# Designing a minibinder for RNA polymerase subunit omega

The target is the bacterial DNA-directed RNA polymerase subunit omega.

Target sequence: MARITIEDCLQSPTDNRFRIILAASKRAHQINKGGQSLVPEDKDKPTVIALREIAEGKKTVDEILNQADHLEELF

Starting binder sequence: SLSKKEEEEEEEDLELLEFFYENLPEEAKSLLKRLAKLMEKKKLSKKEKEELKKIIEKFEEMGKEAKDEREKKFYKRLIEEAKDFLKEQ

Predicted starting complex, target first:
């Protein structure tokens, strides 16, 4: 049985653990505010859902972080 | 299945993400954004290395002042990775 980890989300040479944390947190806030999940939610927390989205390649770290211009609630 | 050490590390990572998602002070978020930007580079300039060192010092100070054990652990992990990155420069 596979558990989601931050290591599963390291898809690019420029990704690091803290970029993943930043991206997952931002995406989790979007989901929590009513954004549509791109993976089955399975009653998981928004943070876990966000990690699964990144790990499955549904969104990249760069895509999520580049949306920060109008989603400033994370920073 | 994962070894016990790997399972503890996974649980710790998820707890750190959840803490960051819910609780991190605005100053810490701003510093982390700068830190992440520096750490995505292959090589830092002299000025960028000094900025990284100052960010590390700030997180060390914030770790000493933090009352939440999850917050202290988050800063400790962040500092450790930033210092390792600095050594590679």
């Amino acid at each position: 049985m596979a558990r989601i980890t931050i290591e599963d989300c390291l898809q690019s040479p420029t990704d690091n653990r803290f970029r993943i944390i930043l991206a997952a947190s931002k995406r989790a806030h979007q989901i929590n505010k009513g954004g549509q999940s791109l993976v089955p939610e399975d009653k998981d927390k928004p943070t876990v859902i966000a990690l699964r989205e990144i790990a499955e390649g549904k969104k990249t770290v760069d895509e999520i972080l580049n949306q920060a211009d109008h989603l400033e609630e994370l920073f | 299945s994962l070894s016990k050490k790997e399972e503890e590390e996974e649980e710790e990572d998820l707890e750190l993400l959840e803490f960051f998602y819910e609780n991190l002070p605005e100053e810490a978020k701003s510093l982390l954004k700068r830190l992440a930007k520096l750490m995505e580079k292959k090589k830092l300039s002299k000025k960028e290395k000094e900025e990284l060192k100052k960010i590390i010092e700030k997180f060390e100070e914030m770790g000493k002042e933090a009352k939440d054990e999850r917050e202290k652990k988050f800063y400790k992990r962040l500092i450790e990775e930033a210092k390792d990155f600095l050594k590679e420069q």

All structures and binding effects described here are computed predictions, not measurements.

## L to M at position 14

What does methionine do at this spot in the binder's first helix?

Predicted binding is essentially unchanged, so the starting sequence remains the working design. L14 only grazes target I4 and L51. M14 packs against L51, but binder E11 loses its salt bridge to target R3.

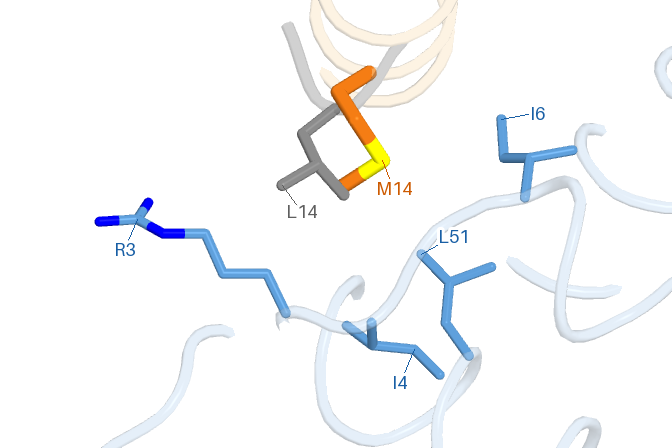
L to M at position 14 near target R3, I4, I6 and L51, with the old side chain gray, the new one orange and target residues blue. Dashes in these pictures mark polar contacts in a single prediction; the discussion ignores those that don't recur across predictions.

## E to R at position 11, E to K at position 57

How does binding respond to charge reversals in the first and third helices?

No real change is predicted, and neither edit is kept. Binder E11 forms a salt bridge with target R3, whereas R11 puts a like charge beside it, suggesting that this pairing matters little. Position 57 has no steady target contact either way.

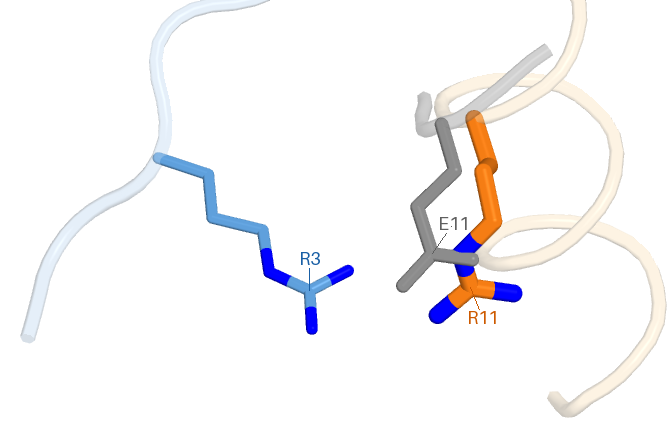
E to R at position 11, with target R3.

## A to Y at position 36

What comes of placing an aromatic ring in the second helix?

Binding is expected to stay level, and the working design stands. Like alanine, Y36 packs against target R19. Binder E10 gains hydrogen bonds to the target backbone at I6 and E7, while binder L32 and M39 lose contact with target F18, possibly an even trade.

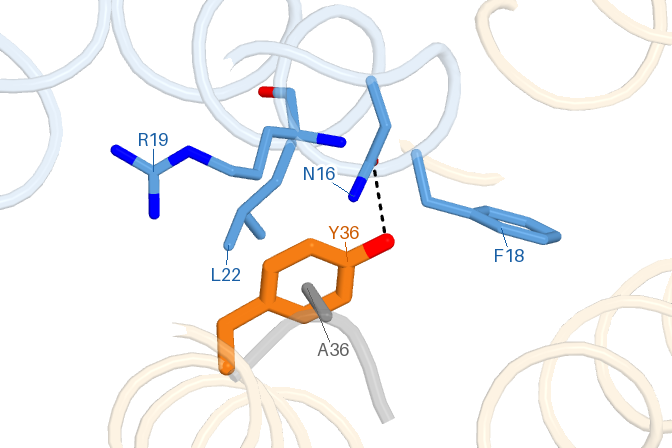
A to Y at position 36, with target N16, F18, R19 and L22.

## L to F at position 17, F to Y at position 20, E to D at position 81

What happens with two larger side chains in the first helix and a shorter acid in the fourth?

The variant is predicted to bind about as well, and is set aside. The pose shifts: binder F17 lies against target F18, I21 and L22, leaving the A24, S25, T47 and L51 surface that leucine covered. Binder Y20 has no steady contact, and D81 lacks glutamate's salt bridge to target R17. New contacts, including a salt bridge from binder E15 to target K45, may compensate.

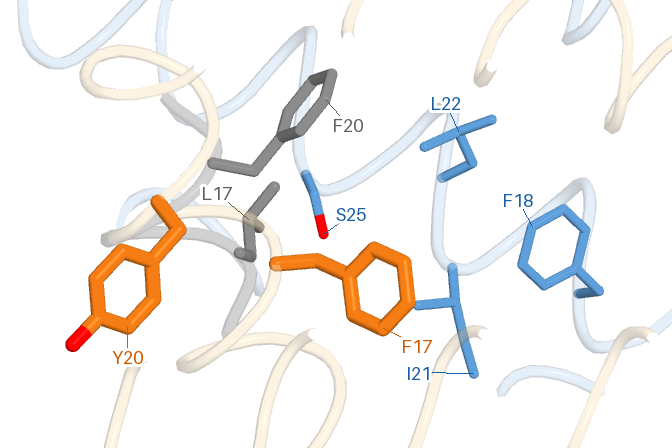
L to F at position 17 and F to Y at position 20, with target F18, I21, L22 and S25, the old binder overlaid on the new pose.

## E to Y at position 11, A to F at position 36, L to W at position 78

How do aromatic rings spread over three helices fare?

They leave predicted binding about where it was and are not adopted. In a shifted pose, binder Y11 trades target R3 for L51 and the I4 backbone. Binder F36 moves from target R19 to F18 and L22, while W78 touches target I21 as well as F18. The added packing may be offset by losses such as binder E18's hydrogen bond to target T47.

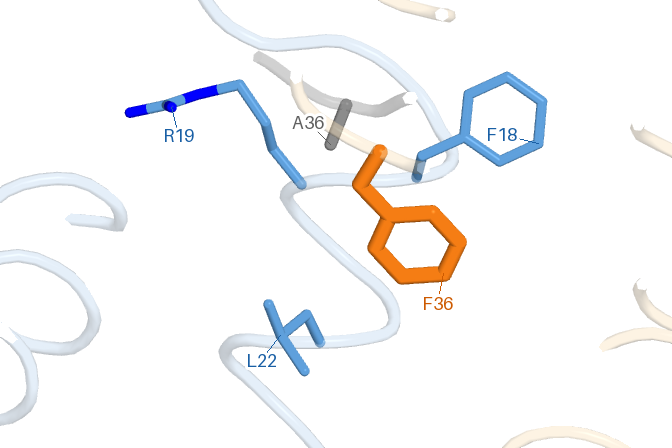
A to F at position 36, with target F18, R19 and L22.

## E to K at position 40

What follows from reversing this charge in the second helix?

The edit is predicted to strengthen binding and enters the working design. Both side chains pack against target T14 and R19, but lysine replaces a salt bridge to R19 with a nearby like charge. These contacts do not explain the gain.

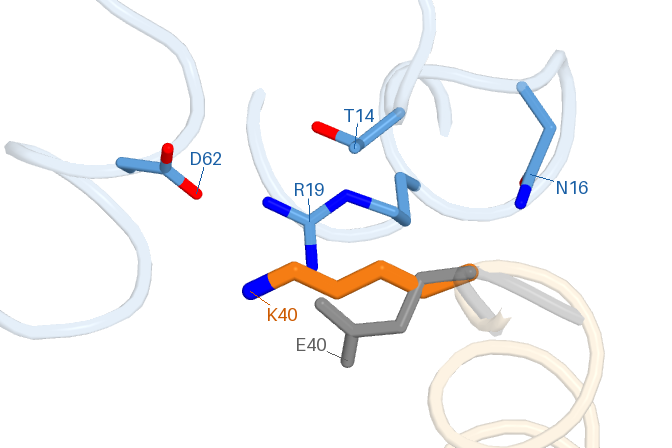
E to K at position 40, with target T14, N16, R19 and D62.

## F to L at position 20

How does a smaller hydrophobic residue fare in the first helix?

Leucine is expected to help, and is carried forward. It keeps phenylalanine's contacts with target L22 and S25 but loses I21. Binder D13 now touches target I21, and binder E10 hydrogen-bonds to the backbone of target I6, so the benefit may come from adjustments along the helix.

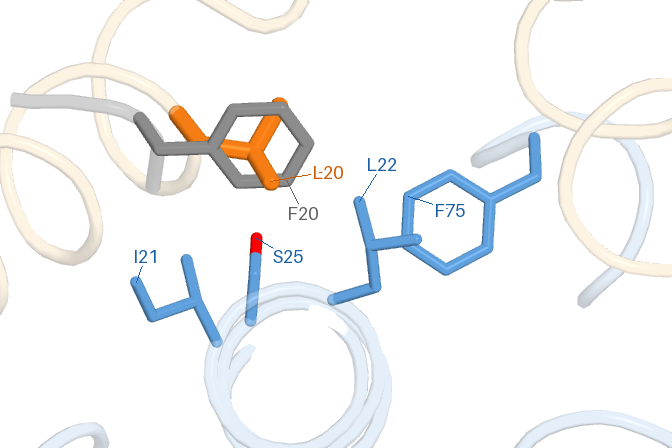
F to L at position 20, with target I21, L22, S25 and F75.

## M to G at position 39, E to N at position 81

What is the effect of removing a side chain in the second helix and a charge in the fourth?

This variant is predicted to bind more tightly and becomes the working design. Binder M39 only brushed target R19, whereas G39 makes a backbone hydrogen bond to target N16, perhaps because glycine allows a closer approach. Binder N81 packs against target F18, as glutamate did, and binder L32 regains target F18 and L22. Neither edit can be credited alone.

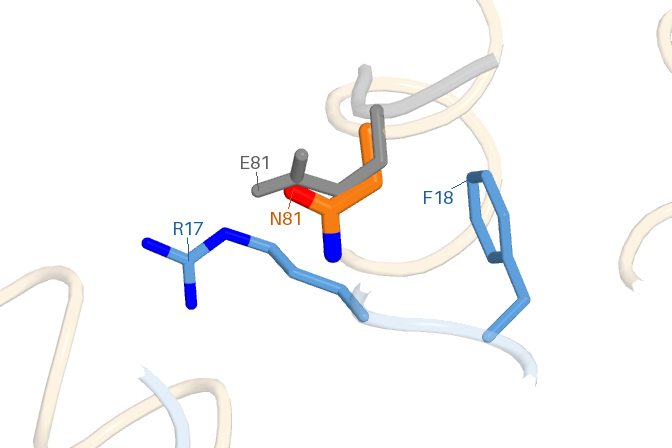
E to N at position 81, with target R17 and F18, the old binder overlaid on the new pose.

## K to R at position 42

Does the choice of basic residue matter in this binder loop?

The prediction hardly moves, so lysine stays. Neither side chain holds a steady contact with the target.

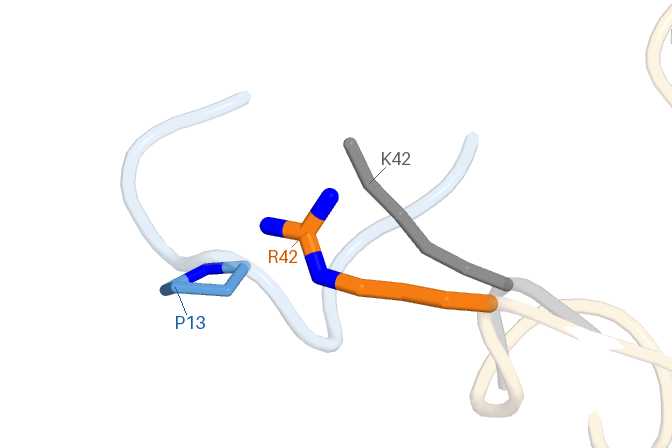
K to R at position 42, with target P13.

## Y to H at position 21

What does a smaller ring do in the first helix?

Histidine is predicted to weaken binding and is dropped. Binder Y21 packs against target A28, H29, P46 and T47, with a backbone hydrogen bond to H29. H21 reaches target N32 but loses P46 and that bond, suggesting that the larger ring fits better.

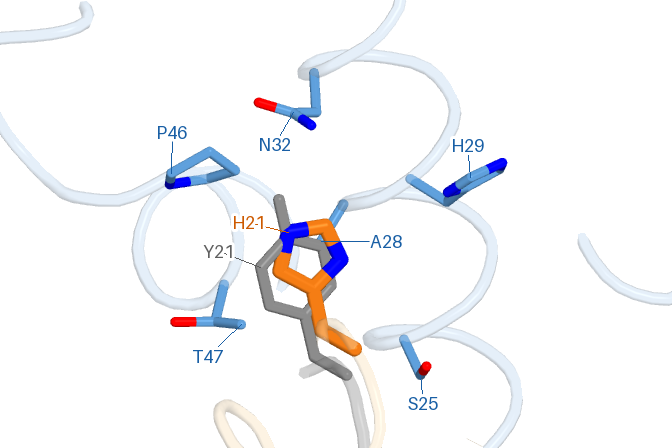
Y to H at position 21, with target S25, A28, H29, N32, P46 and T47.

## D to N at position 13, L to F at position 20

What happens when the first helix loses an acid and regains its phenylalanine?

The pair is expected to hurt badly, and the working design is unchanged. The pose shifts, leaving both new residues without steady contacts. Gone are binder D13's salt bridge to target R17, its packing on target I6, and binder L20's packing on target I21 and S25. This trial alone cannot apportion the loss.

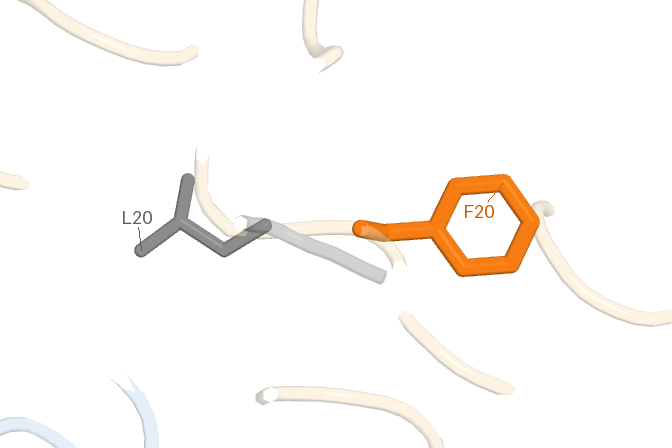
L to F at position 20, with the old binder overlaid on the new pose and no target residue close enough to draw.

## L to N at position 2, Y to H at position 21, N to L at position 81

How does histidine fare alongside edits near both ends of the binder?

The combination is predicted to bind more weakly and is discarded. Binder H21 again lacks tyrosine's contact with target P46 and backbone hydrogen bond to H29. Position 2 stays off the interface, and binder L81 still packs against target F18. Histidine is the likely cause, given its result alone.

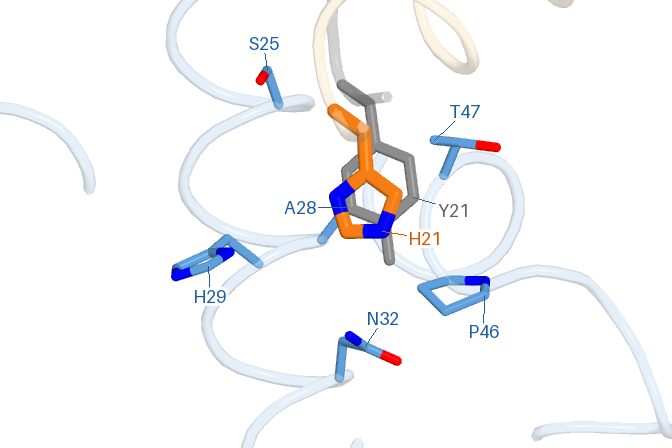
Y to H at position 21, with target S25, A28, H29, N32, P46 and T47.

## D to N at position 13

What does swapping this acid for an amide do by itself?

It is predicted to weaken binding sharply, so aspartate stays. Binder N13 is similar in size and still packs against target I6, but cannot form the salt bridge to target R17. The negative charge appears to be what counts.

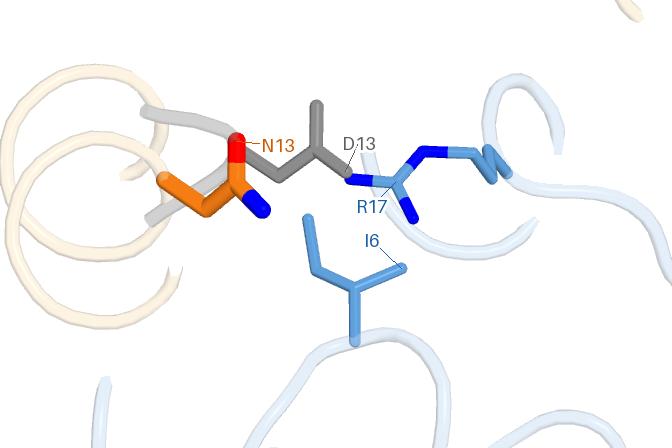
D to N at position 13, with target I6 and R17.

## L to F at position 20, K to R at position 33, E to M at position 88

What comes of restoring phenylalanine together with edits in the second and fourth helices?

Together they are expected to help, and all enter the working design. Binder F20 adds target L22 to leucine's current contacts, I21 and S25, and binder L32 gains target I21. Binder R33 packs against target L22 as lysine did, while position 88 has no steady contact. Fuller hydrophobic packing may contribute, but leucine was favored earlier, so the ring cannot be assumed responsible.

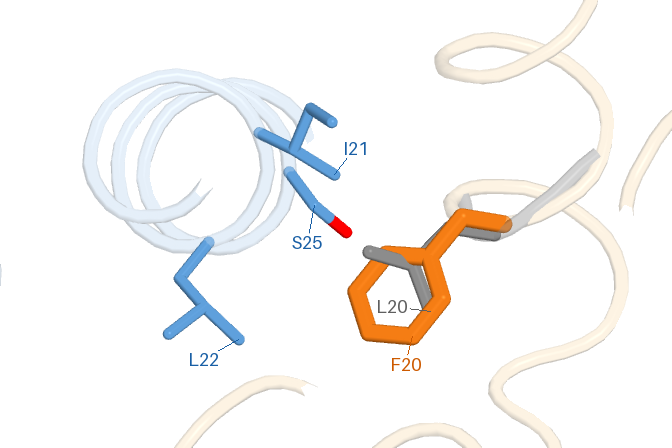
L to F at position 20, with target I21, L22 and S25.

## G to Q at position 39, N to Q at position 81

How does glutamine suit these sites in the second and fourth helices?

Much weaker binding is predicted, and both edits are rejected. Binder Q39 packs against target N16 and F18 and hydrogen-bonds to N16, replacing glycine's backbone bond. Binder Q81 keeps target F18 but loses the hydrogen bond and packing that N81 has by now formed with target R17. Contacts with target I21 and H29 also thin out, so the longer side chains may disturb the fit.

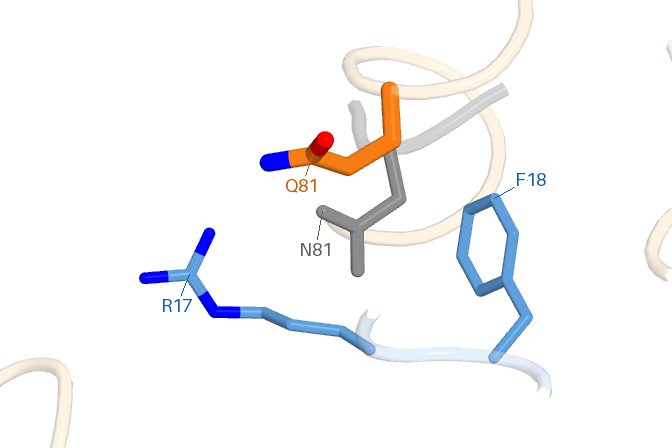
N to Q at position 81, with target R17 and F18, the old binder overlaid on the new pose.

## L to V at position 16, R to K at position 33

What do smaller side chains of similar chemistry do in the first two helices?

They are predicted to strengthen binding and join the working design. Binder V16 packs against target I21, as leucine did. Binder K33 keeps target L22 and adds packing and a hydrogen bond to the backbone at target F75. That attachment to the target's C-terminus may explain the gain, although the edits are not tested separately.

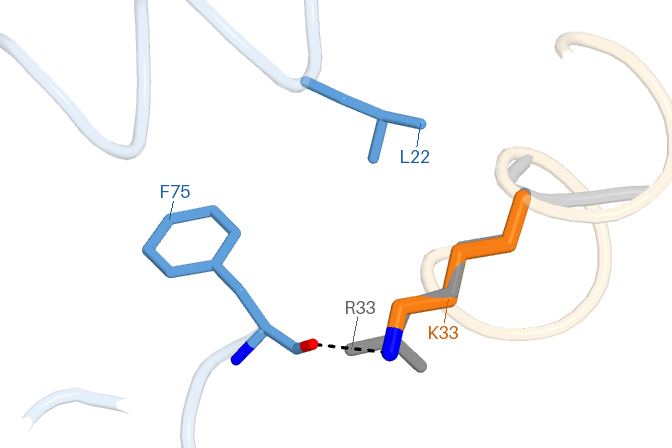
R to K at position 33, with target L22 and F75.

## D to N at position 13, F to M at position 19

How does asparagine fare with methionine further along the first helix?

The variant is predicted to bind far more weakly and is not kept. Binder N13 loses the salt bridge to target R17, and position 19 has no steady contact before or after. The pose shifts, breaking binder E18's hydrogen bond to target T47 and binder Y21's to target H29. The missing charge is again the likeliest cause.

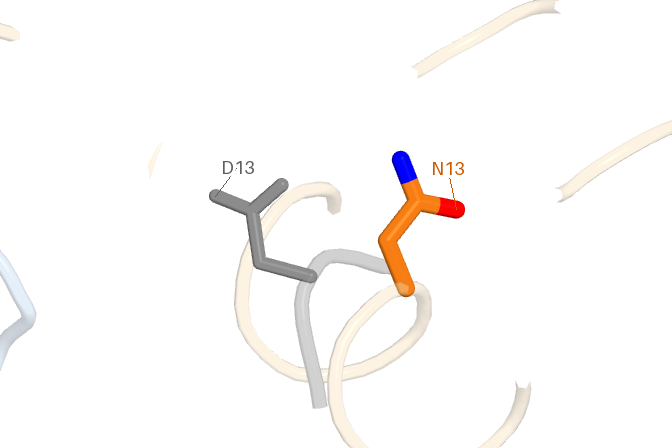
D to N at position 13, with the old binder overlaid on the new pose and no target residue close enough to draw.

## K to R at position 42

What does arginine do in this loop now that the binder has changed?

It makes no appreciable difference to predicted binding, and the working design stands. Position 42 still has no steady target contact.

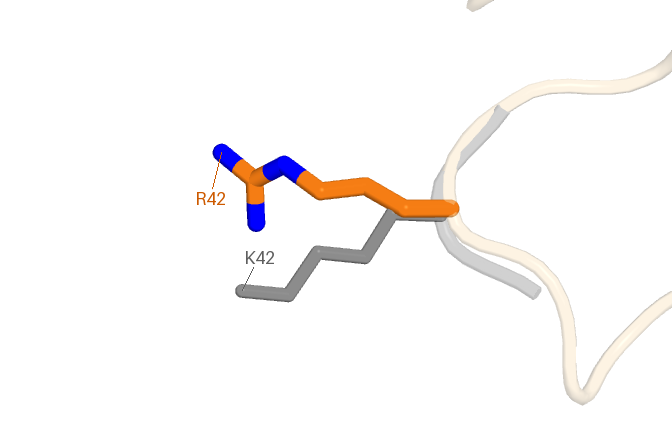
K to R at position 42, with no target residue close enough to draw.

## What the predictions favor for this target

The best design is the last working design, predicted to bind far more tightly than the start, with a confidently modelled interface. Its net edits are L to V at position 16, M to G at 39, E to K at 40, E to N at 81 and E to M at 88.

Final binder sequence: SLSKKEEEEEEEDLEVLEFFYENLPEEAKSLLKRLAKLGKKKKLSKKEKEELKKIIEKFEEMGKEAKDEREKKFYKRLIENAKDFLKMQ

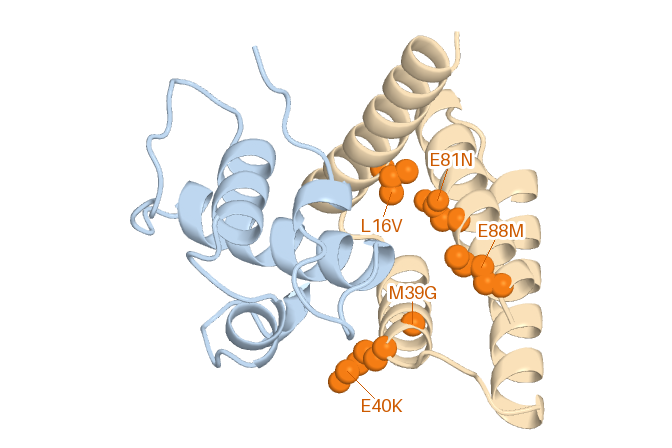
The final complex, with the target pale blue, the binder pale orange and side chains that differ from the start as orange spheres.

The predictions most clearly favor an acid at binder position 13, facing target R17, and tyrosine at 21, against target A28, H29 and T47. Beside these anchors, hydrophobic binder residues V16, L17, F20, L32, L35 and L78 cover the surface around target F18, I21, L22 and S25. Position 20 can take leucine or phenylalanine, depending on context.

At the edges, the favored binder residues are K40 near target T14 and R19, K33 at target F75, G39 at target N16 and N81 at target F18, though only K40 is tested alone.

The edits to avoid are asparagine at binder position 13, histidine at 21, and glutamine at 39 and 81 together. Extra aromatic bulk brings no predicted gain, and salt bridges need judging individually: those to target R3 and R19 appear dispensable, while the one from binder D13 to target R17 appears central.